# Designing a nanobody against a Rhizobiaceae DUF2218 protein

Target, a DUF2218 domain-containing protein from Rhizobiaceae: MYKHIAEAFVAVAHAQRVTENICARVQDFCQSTVSVDPDRLLDFGDGRVIIRPVDEGLLVHVSAEHLVIFYGIRALLEGSLIKYLPRAEGAIEWLPADRAPFRAINRHVADDGAGKAKCP

Starting nanobody, numbered sequentially along the chain: EVQLVESGGGQVETGGSLRLSCQASGSVSSILVMAWFRQRPGKEREFVATIVVKYGYATYGSSVKGRFTISRDNAKSTVYLQMNSLKPEDTAVYYCYAIGLNSFSWGQGTQVTVSS

Co-folded model of the target and the binder:
Amino acid sequence: MYKHIAEAFVAVAHAQRVTENICARVQDFCQSTVSVDPDRLLDFGDGRVIIRPVDEGLLVHVSAEHLVIFYGIRALLEGSLIKYLPRAEGAIEWLPADRAPFRAINRHVADDGAGKAKCP
Amino acid sequence: EVQLVESGGGQVETGGSLRLSCQASGSVSSILVMAWFRQRPGKEREFVATIVVKYGYATYGSSVKGRFTISRDNAKSTVYLQMNSLKPEDTAVYYCYAIGLNSFSWGQGTQVTVSS
């Protein structure tokens, strides 16, 4: 059971191609990878990533059993994505989430107000 | 199996700097992620920093971001934690941690004491 869960939206052009490039770069860290259209599921054993390409970028879900792998996966994704971001300082904003993929990030996007929580 | 040995702990005044090292031995090619955790007096272990060994990508806990830097030297199988602008609140035992696909290891810890 994964205790640590976060989600992000990453604004990038050519989201499908970026998804393919990210998966290729990180596959050596994965026990398996699976495509469940439109999602890419990356299994790290003690952690999991789900990437959903959409028109404006990527929805990303990270879950892990241990904090070290949780932050390791986030660091791996952030570093792999940096060259596709419009600015070099482009920080990915992670939001706390639950086990239901993309429930938290969709609530956040649907809200009209500016208030938001940062993932720890 | 992987064995981890921390070093570089000690006593320093507020505002000072220390550099911790964690040297890995054994099955080092299987290591994917290395990290530093710390245990402050009366507190649970908390995340400090992590590094993806292959690419050097790093992430930090909010209380240390901007002051601490994790780095690696893969030729020496060693990860470093550069701790700058140290505060009394940074007083803790610092532990190195390594994780691979099917294994994980902790080091024994090294004491860091920051005096006022």
């Amino acid at each position: 059971m994964y205790k640590h869960i976060a989600e992000a939206f990453v604004a990038v052009a050519h989201a499908q191609r970026v998804t393919e490039n990210i998966c290729a770069r990180v596959q050596d860290f994965c026990q398996s990878t699976v495509s469940v259209d439109p999602d890419r599921l990356l299994d790290f054993g003690d952690g999991r990533v789900i990437i959903r390409p959409v028109d404006e970028g990527l929805l990303v879900h990270v879950s892990a059993e241990h904090l070290v792998i949780f932050y390791g996966i986030r660091a791996l994704l952030e570093g792999s994505l940096i060259k596709y971001l419009p600015r070099a300082e482009g920080a990915i904003e992670w939001l706390p989430a639950d086990r239901a993929p993309f429930r938290a990030i969709n609530r956040h996007v649907a809200d009209d107000g500016a208030g938001k929580a940062k993932c720890p | 199996e992987v064995q981890l040995v921390e070093s570089g702990g000690g006593q320093v005044e507020t505002g000072g700097s220390l550099r911790l090292s964690c040297q890995a031995s054994g099955s080092v090619s299987s290591i994917l992620v290395m990290a530093w955790f710390r245990q402050r007096p009366g507190k649970e272990r908390e995340f400090v920093a992590t590094i993806v060994v292959k690419y050097g990508y790093a992430t930090y806990g909010s209380s240390v971001k901007g002051r601490f830097t994790i780095s690696r030297d893969n030729a020496k199988s060693t990860v470093y934690l550069q701790m700058n602008s140290l505060k009394p609140e940074d007083t803790a035992v610092y532990y190195c941690y390594a994780i691979g696909l099917n294994s994980f290891s902790w080091g024994q810890g090294t004491q860091v004491t920051v005096s006022s």

All structures and binding effects here were computed, and none has been tested experimentally.

## CDR2, CDR3 and the target helices

The first candidate changed Y to K at position 55 in the binder's CDR2. The tyrosine had lain against target R25, F29 and L76 and hydrogen-bonded to the R25 backbone. Predicted binding was much weaker, and no reliable pose emerged. Lysine probably covered this surface poorly while bringing positive charge near R25.

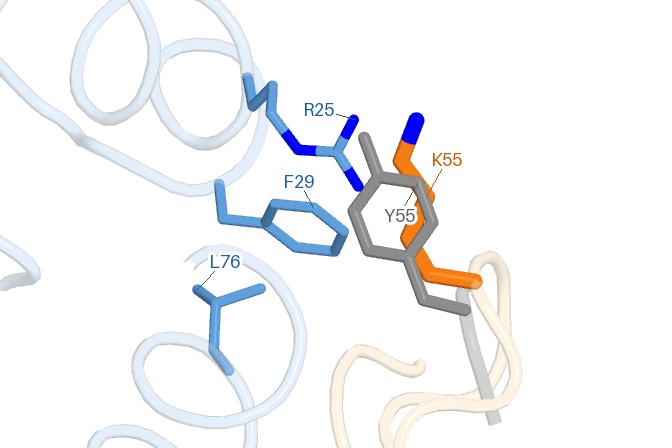
Y to K at position 55 near target R25, F29 and L76, with the old side chain gray, the new one orange and target residues blue. In every panel, a dashed line is a polar contact in that particular model; the text goes by what most predictions agree on, which may be fewer bonds.

Next came I to K at position 99 in CDR3, where isoleucine had touched target V68 and I69. The modelled interface improved, making this the incumbent. K99 still rested on target I69 and added a salt bridge to D46, suggesting that its carbon chain preserved some packing while its tip reached a complementary charge.

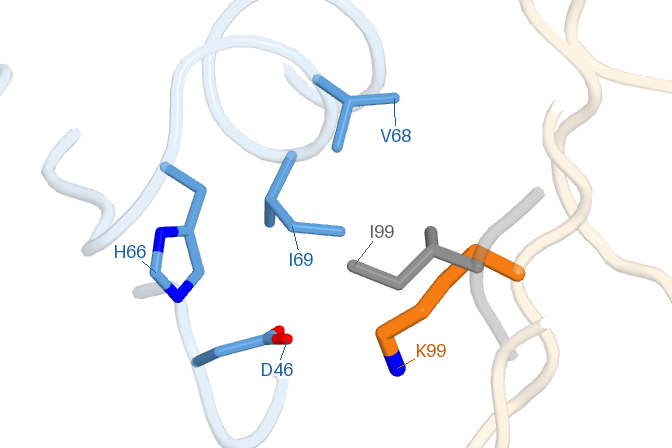
I to K at position 99, with target D46, H66, V68 and I69.

One candidate combined A to G at position 35, T to S at 50, Y to D at 97 and L to V at 101. The old residues had grazed target V68 and packed on Y71, V68 and Q31, respectively. By the score it was level with the incumbent, which stayed. S50 made only glancing contacts, but D97 still met target V68, and V101 touched Q31 and formed a backbone hydrogen bond to it. As a group, these smaller side chains seemed tolerable.

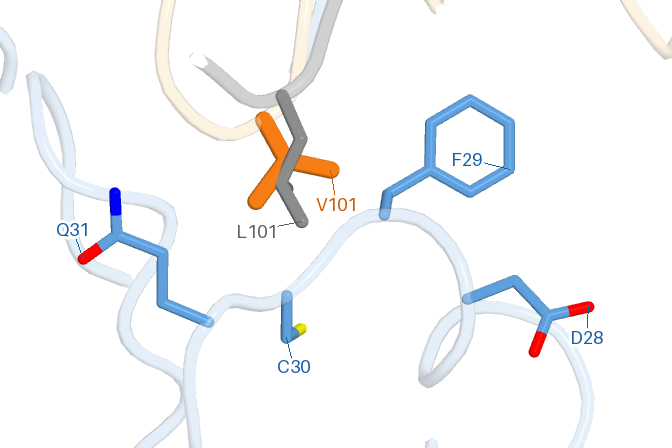
L to V at position 101, with target D28, F29, C30 and Q31.

Y to W at position 55 replaced the ring that sat on target R25, F29 and L76. Predicted binding was about the same, so tyrosine was retained. Tryptophan lost the backbone hydrogen bond but extended its packing to target G79 and S80. Binder Y57 switched its hydrogen bond from target R25 to E78, and binder K54 lost its salt bridge to D28. The gains and losses may have cancelled.

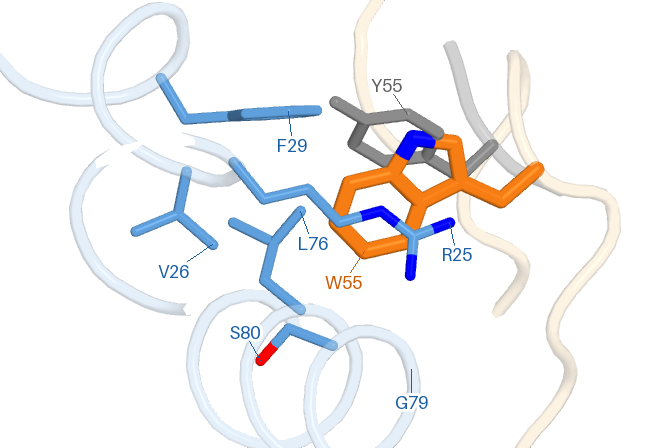
Y to W at position 55, with target R25, F29, L76, G79 and S80.

K to F at position 54 altered a CDR2 residue that paired with target D28 and leaned on F29. The candidate was expected to be a much weaker binder and had no dependable pose. The previous candidate had lost that salt bridge without a net cost, so the rigid, hydrophobic ring itself may have fitted badly beside the acidic D28.

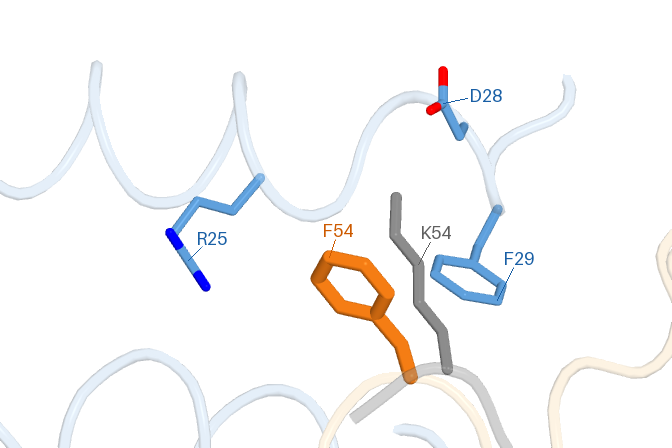
K to F at position 54, with target R25, D28 and F29.

## The surface around target F29 and L76

The following candidate carried L to Y at position 32, Y to I at 55, L to E at 101 and N to M at 102. In the incumbent, binder L32 and Y55 shared target F29, while L101 and N102 contacted Q31. It was far inferior by the score, with no trustworthy placement. Losing the ring at 55 was a plausible contributor, though the changes could not be separated.

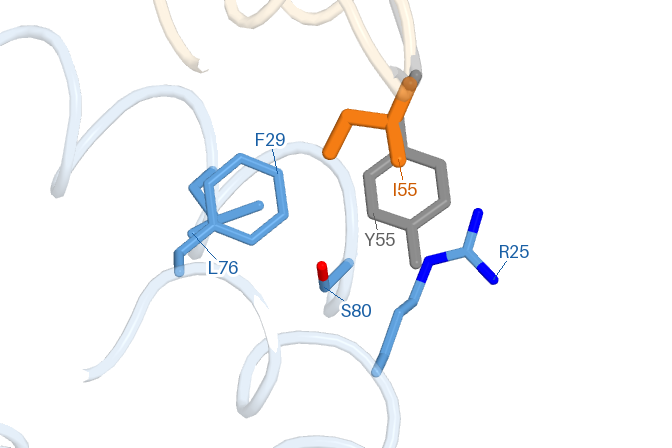
Y to I at position 55, laid onto the earlier design's pose, with target R25, F29, L76 and S80.

Within CDR2, V to I at position 52, K to A at 54, Y to Q at 55 and Y to V at 57 came together. The original residues had covered target F29, A75, L76, G79 and S80 and made polar contacts with R25 and D28. The modelled interface deteriorated sharply, leaving no convincing pose. Removing both rings and the charge may have stripped too much from this loop.

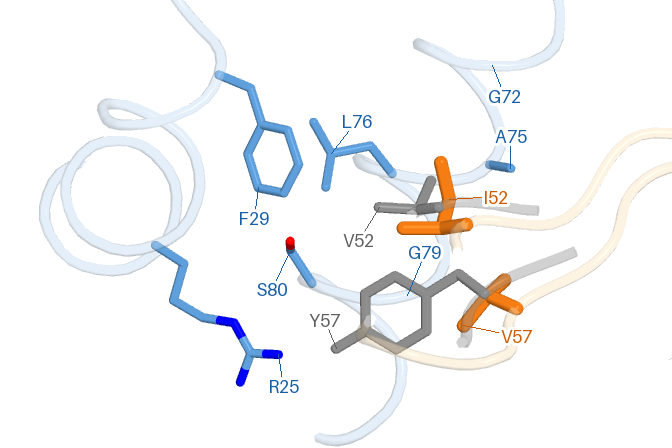
Y to V at position 57 and V to I at 52, with target R25, F29, A75, L76, G79 and S80.

Another set was L to A at position 32, Y to M at 57, Y to F at 97 and L to Y at 101. These residues had touched target F29, the A75 to S80 stretch, V68 and Q31, respectively. Predicted binding was far weaker, and the pose was unresolved. Methionine could not reproduce the Y57 hydroxyl's hydrogen bonding, but that was only one possible cause.

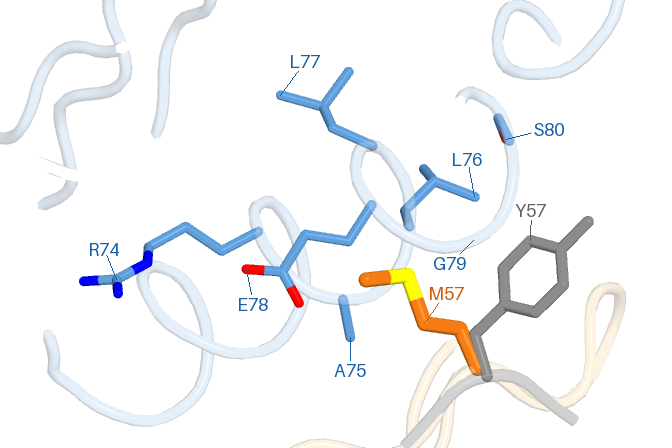
Y to M at position 57, laid onto the earlier design's pose, with target A75, L76, E78, G79 and S80.

In CDR1, V to W at position 33 changed a residue with no consistent target contact in the incumbent. This candidate was expected to be a much stronger binder and became the incumbent. W33 packed against target F29, F44, I69 and G72 and hydrogen-bonded to the G72 backbone. Glycine's lack of a side chain likely left room on the helix for a large ring to reach hydrophobic neighbors that valine could not.

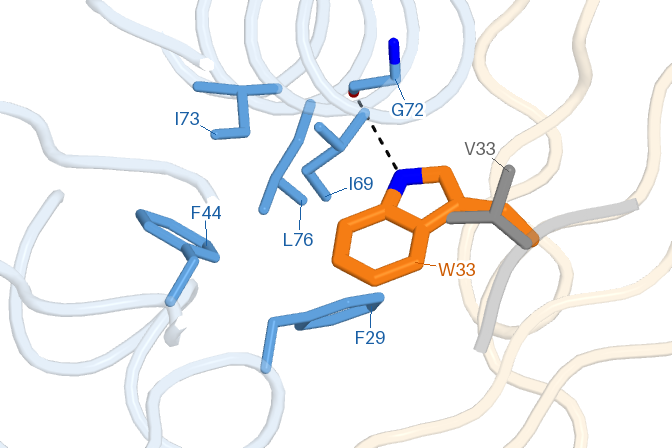
V to W at position 33, with target F29, F44, I69, G72, I73 and L76.

Then came L to P at position 32, K to R at 54, Y to W at 97 and N to E at 102, whose original residues contacted target F29, D28, V68 and Q31, respectively. The result was far inferior by the score. P32 still touched target F29, R54 kept the salt bridge and W97 added I69, while E102 lost the hydrogen bond to Q31. These modest differences did not explain so large a drop.

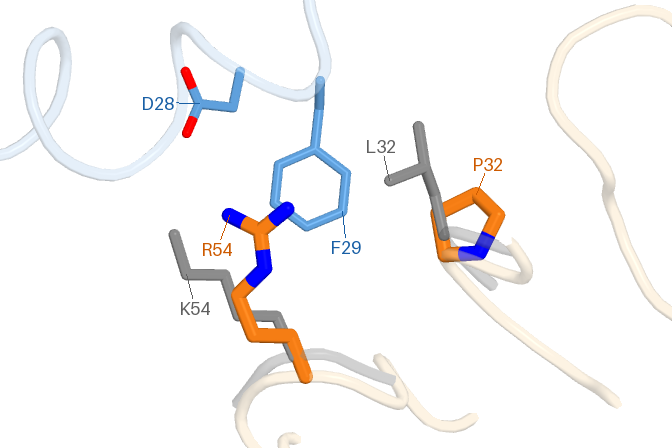
K to R at position 54 and L to P at 32, with target D28 and F29.

A related candidate had L to V at position 32, T to Y at 50, K to R at 54 and N to V at 102. Binder T50 had rested on target Y71, and the others on F29, D28 and Q31. The modelled interface deteriorated greatly. Y50 met target G72 instead, V102 lost Q31, and binder W33, Y57 and T59 lost packing on I69, L76 and Y71, respectively. Crowding by the new tyrosine was possible but was not isolated.

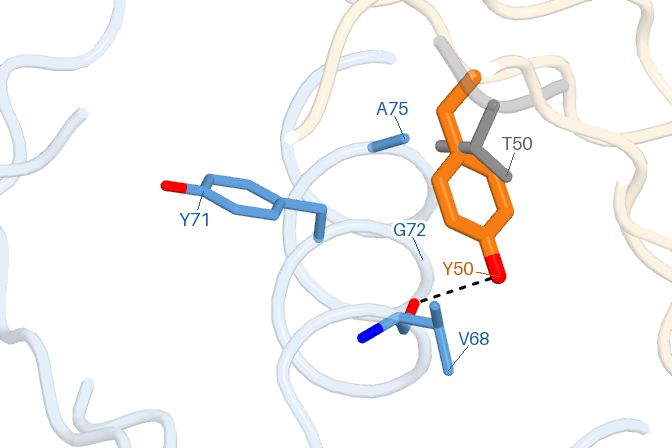
T to Y at position 50, with target V68, Y71, G72 and A75.

Y to E at position 55 put an acid in place of the ring spanning target R25, F29 and L76. Predicted binding was much weaker. E55 did form a salt bridge with target R25, but the ring's packing vanished, as did the bridge from binder K54 to D28. An ion pair apparently could not pay for uncovering the hydrophobic surface.

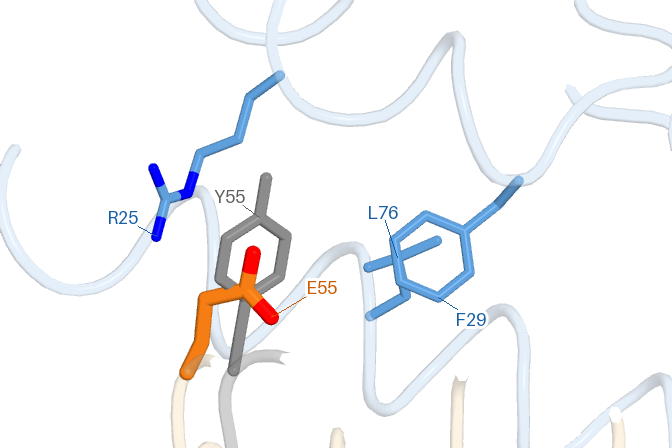
Y to E at position 55, with target R25, F29 and L76.

Y to R at position 55 placed the opposite charge on that same patch. This candidate was expected to be a weaker binder. Arginine kept the hydrogen bond to the target R25 backbone, but lost the packing and sat close to that residue's like charge. With both charges disfavored, aromatic coverage looked like the main requirement.

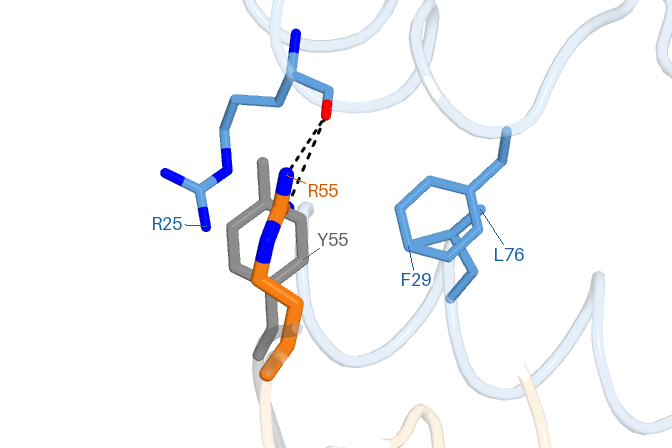
Y to R at position 55, with target R25, F29 and L76.

G to M at position 100 added a side chain to a CDR3 residue with no stable target contact. Predicted binding was essentially unchanged, and the incumbent stayed. Methionine also made no lasting contact, so it probably lay outside the interface, although some contacts shifted elsewhere.

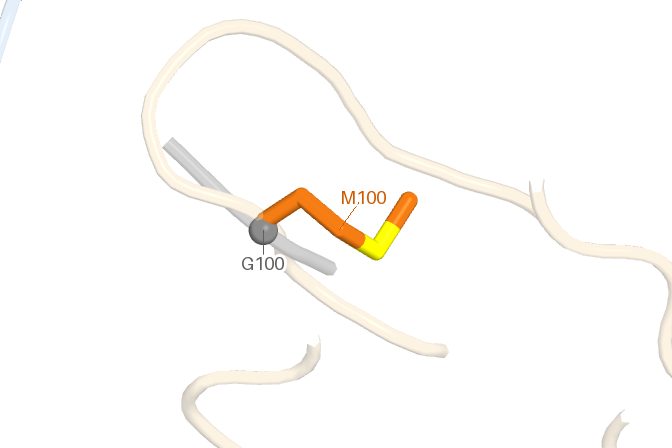
G to M at position 100, with no target residue close enough to be drawn.

V to L at position 52 lengthened a side chain nestled among target F29, A75 and L76. The modelled interface deteriorated markedly. Leucine touched the same residues, but binder W33 lost target F44 and its hydrogen bond to G72, and binder K99 lost its bridge to D46. The extra bulk may have disturbed how the nanobody seated, though similar W33 losses had been harmless in the previous candidate.

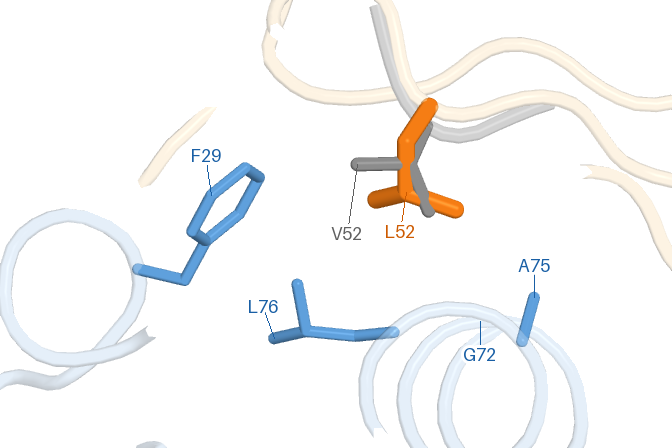
V to L at position 52, with target F29, G72, A75 and L76.

## The loops around target F29 and Q31

L to E at position 32, Y to S at 55, T to Y at 59 and L to W at 101 were tried together. Binder L32 and Y55 had touched target F29, T59 had touched Y71 and A75, and L101 had touched Q31. The candidate was far inferior by the score and could not be placed with confidence. That fitted the need for a ring at 55, although the other changes could have contributed.

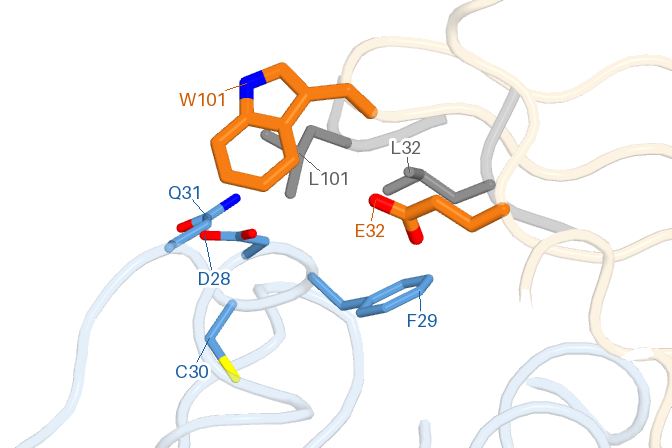
L to W at position 101 and L to E at 32, with target D28, F29, C30 and Q31.

Another candidate joined L to D at position 32, M to V at 34, V to I at 53 and Y to W at 55. Binder L32 and Y55 had shared target F29, while M34 and V53 had no regular target contact. Predicted binding was stronger, and this became the incumbent.

D32 still touched target F29, V34 and I53 stayed out of contact, and W55 again reached G79 and S80. Binder W33 gained target L76 but gave up F29, F44 and its hydrogen bond. W55 alone had been neutral in an earlier background, so no single change could take the credit. The loops may have settled into a better joint fit.

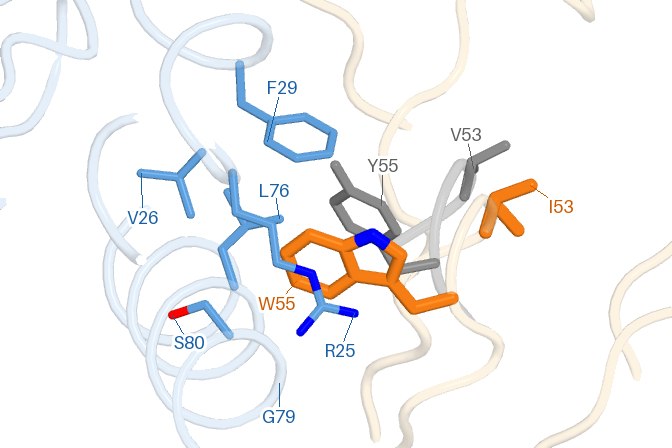
Y to W at position 55 and V to I at 53, with target R25, F29, L76, G79 and S80.

L to K at position 101 changed a CDR3 residue that packed on target C30 and Q31 and made a backbone hydrogen bond to Q31. By the score the two designs were comparable, and leucine stayed. Lysine lost the packing but kept the hydrogen bond, suggesting that the backbone mattered more than the side chain beside this target strand.

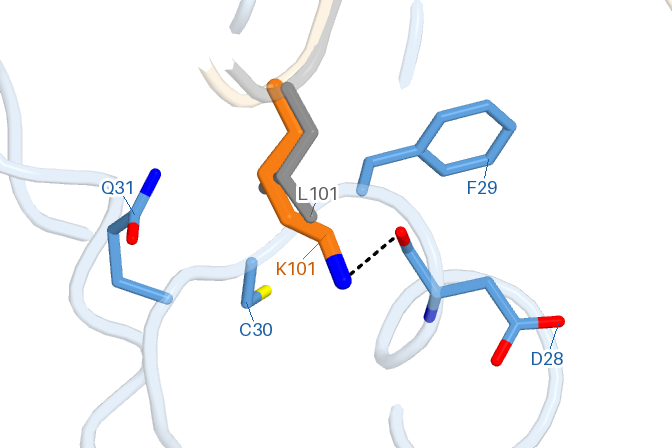
L to K at position 101, with target D28, F29, C30 and Q31.

G to M at position 100 was tried again in the newer incumbent, where glycine still had no settled target contact. The modelled interface was about as good as before, and the change was not kept. Methionine again found no partner, so its extra hydrophobic surface probably had nothing to contribute.

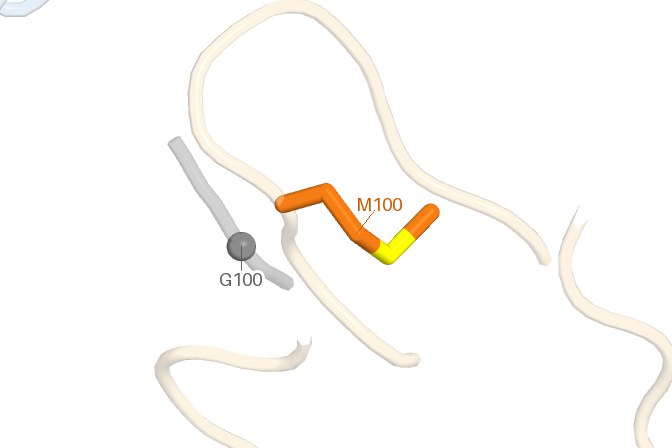
G to M at position 100, with no target residue near enough to show.

## The whole interface

The best design carried D32, W33, V34, I53, W55 and K99. It had a confidently modelled interface and was expected to be a much stronger binder than the start.

Its sequence: EVQLVESGGGQVETGGSLRLSCQASGSVSSIDWVAWFRQRPGKEREFVATIVIKWGYATYGSSVKGRFTISRDNAKSTVYLQMNSLKPEDTAVYYCYAKGLNSFSWGQGTQVTVSS

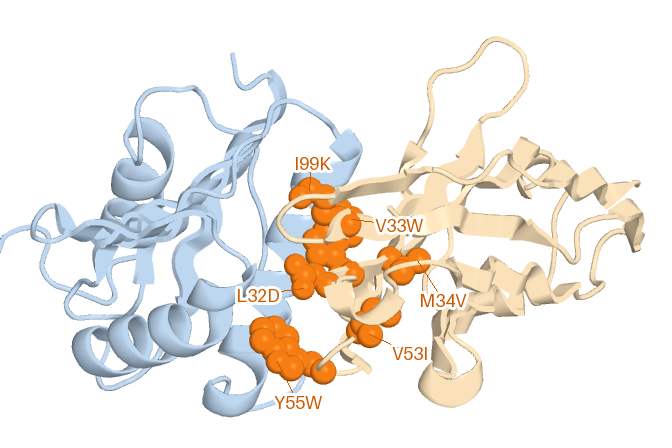
The final complex, with the target pale blue, the binder pale orange and side chains that differ from the start as orange spheres.

The predictions favored broad aromatic coverage of the target's helices. The clearest gain came from tryptophan at binder position 33, which ended up on target V68, I69, G72 and L76. Position 55 called for tyrosine or tryptophan over target R25, F29 and L76. Between these rings, position 52 suited the compact valine against target A75 and L76.

Lysine was preferred to isoleucine at 99, although its salt bridge to target D46 was absent from the final model. Binder Y57 supported the interface near target E78 and G79, and framework F37 and F47 covered L67, V68 and Y71, but none was tested alone. Positions 100 and 101 showed some tolerance.

The predictions argued against charged residues at 55, leucine at 52 and phenylalanine at 54. On this target they favored keeping the hydrophobic patch covered over trading a well-seated ring for a salt bridge.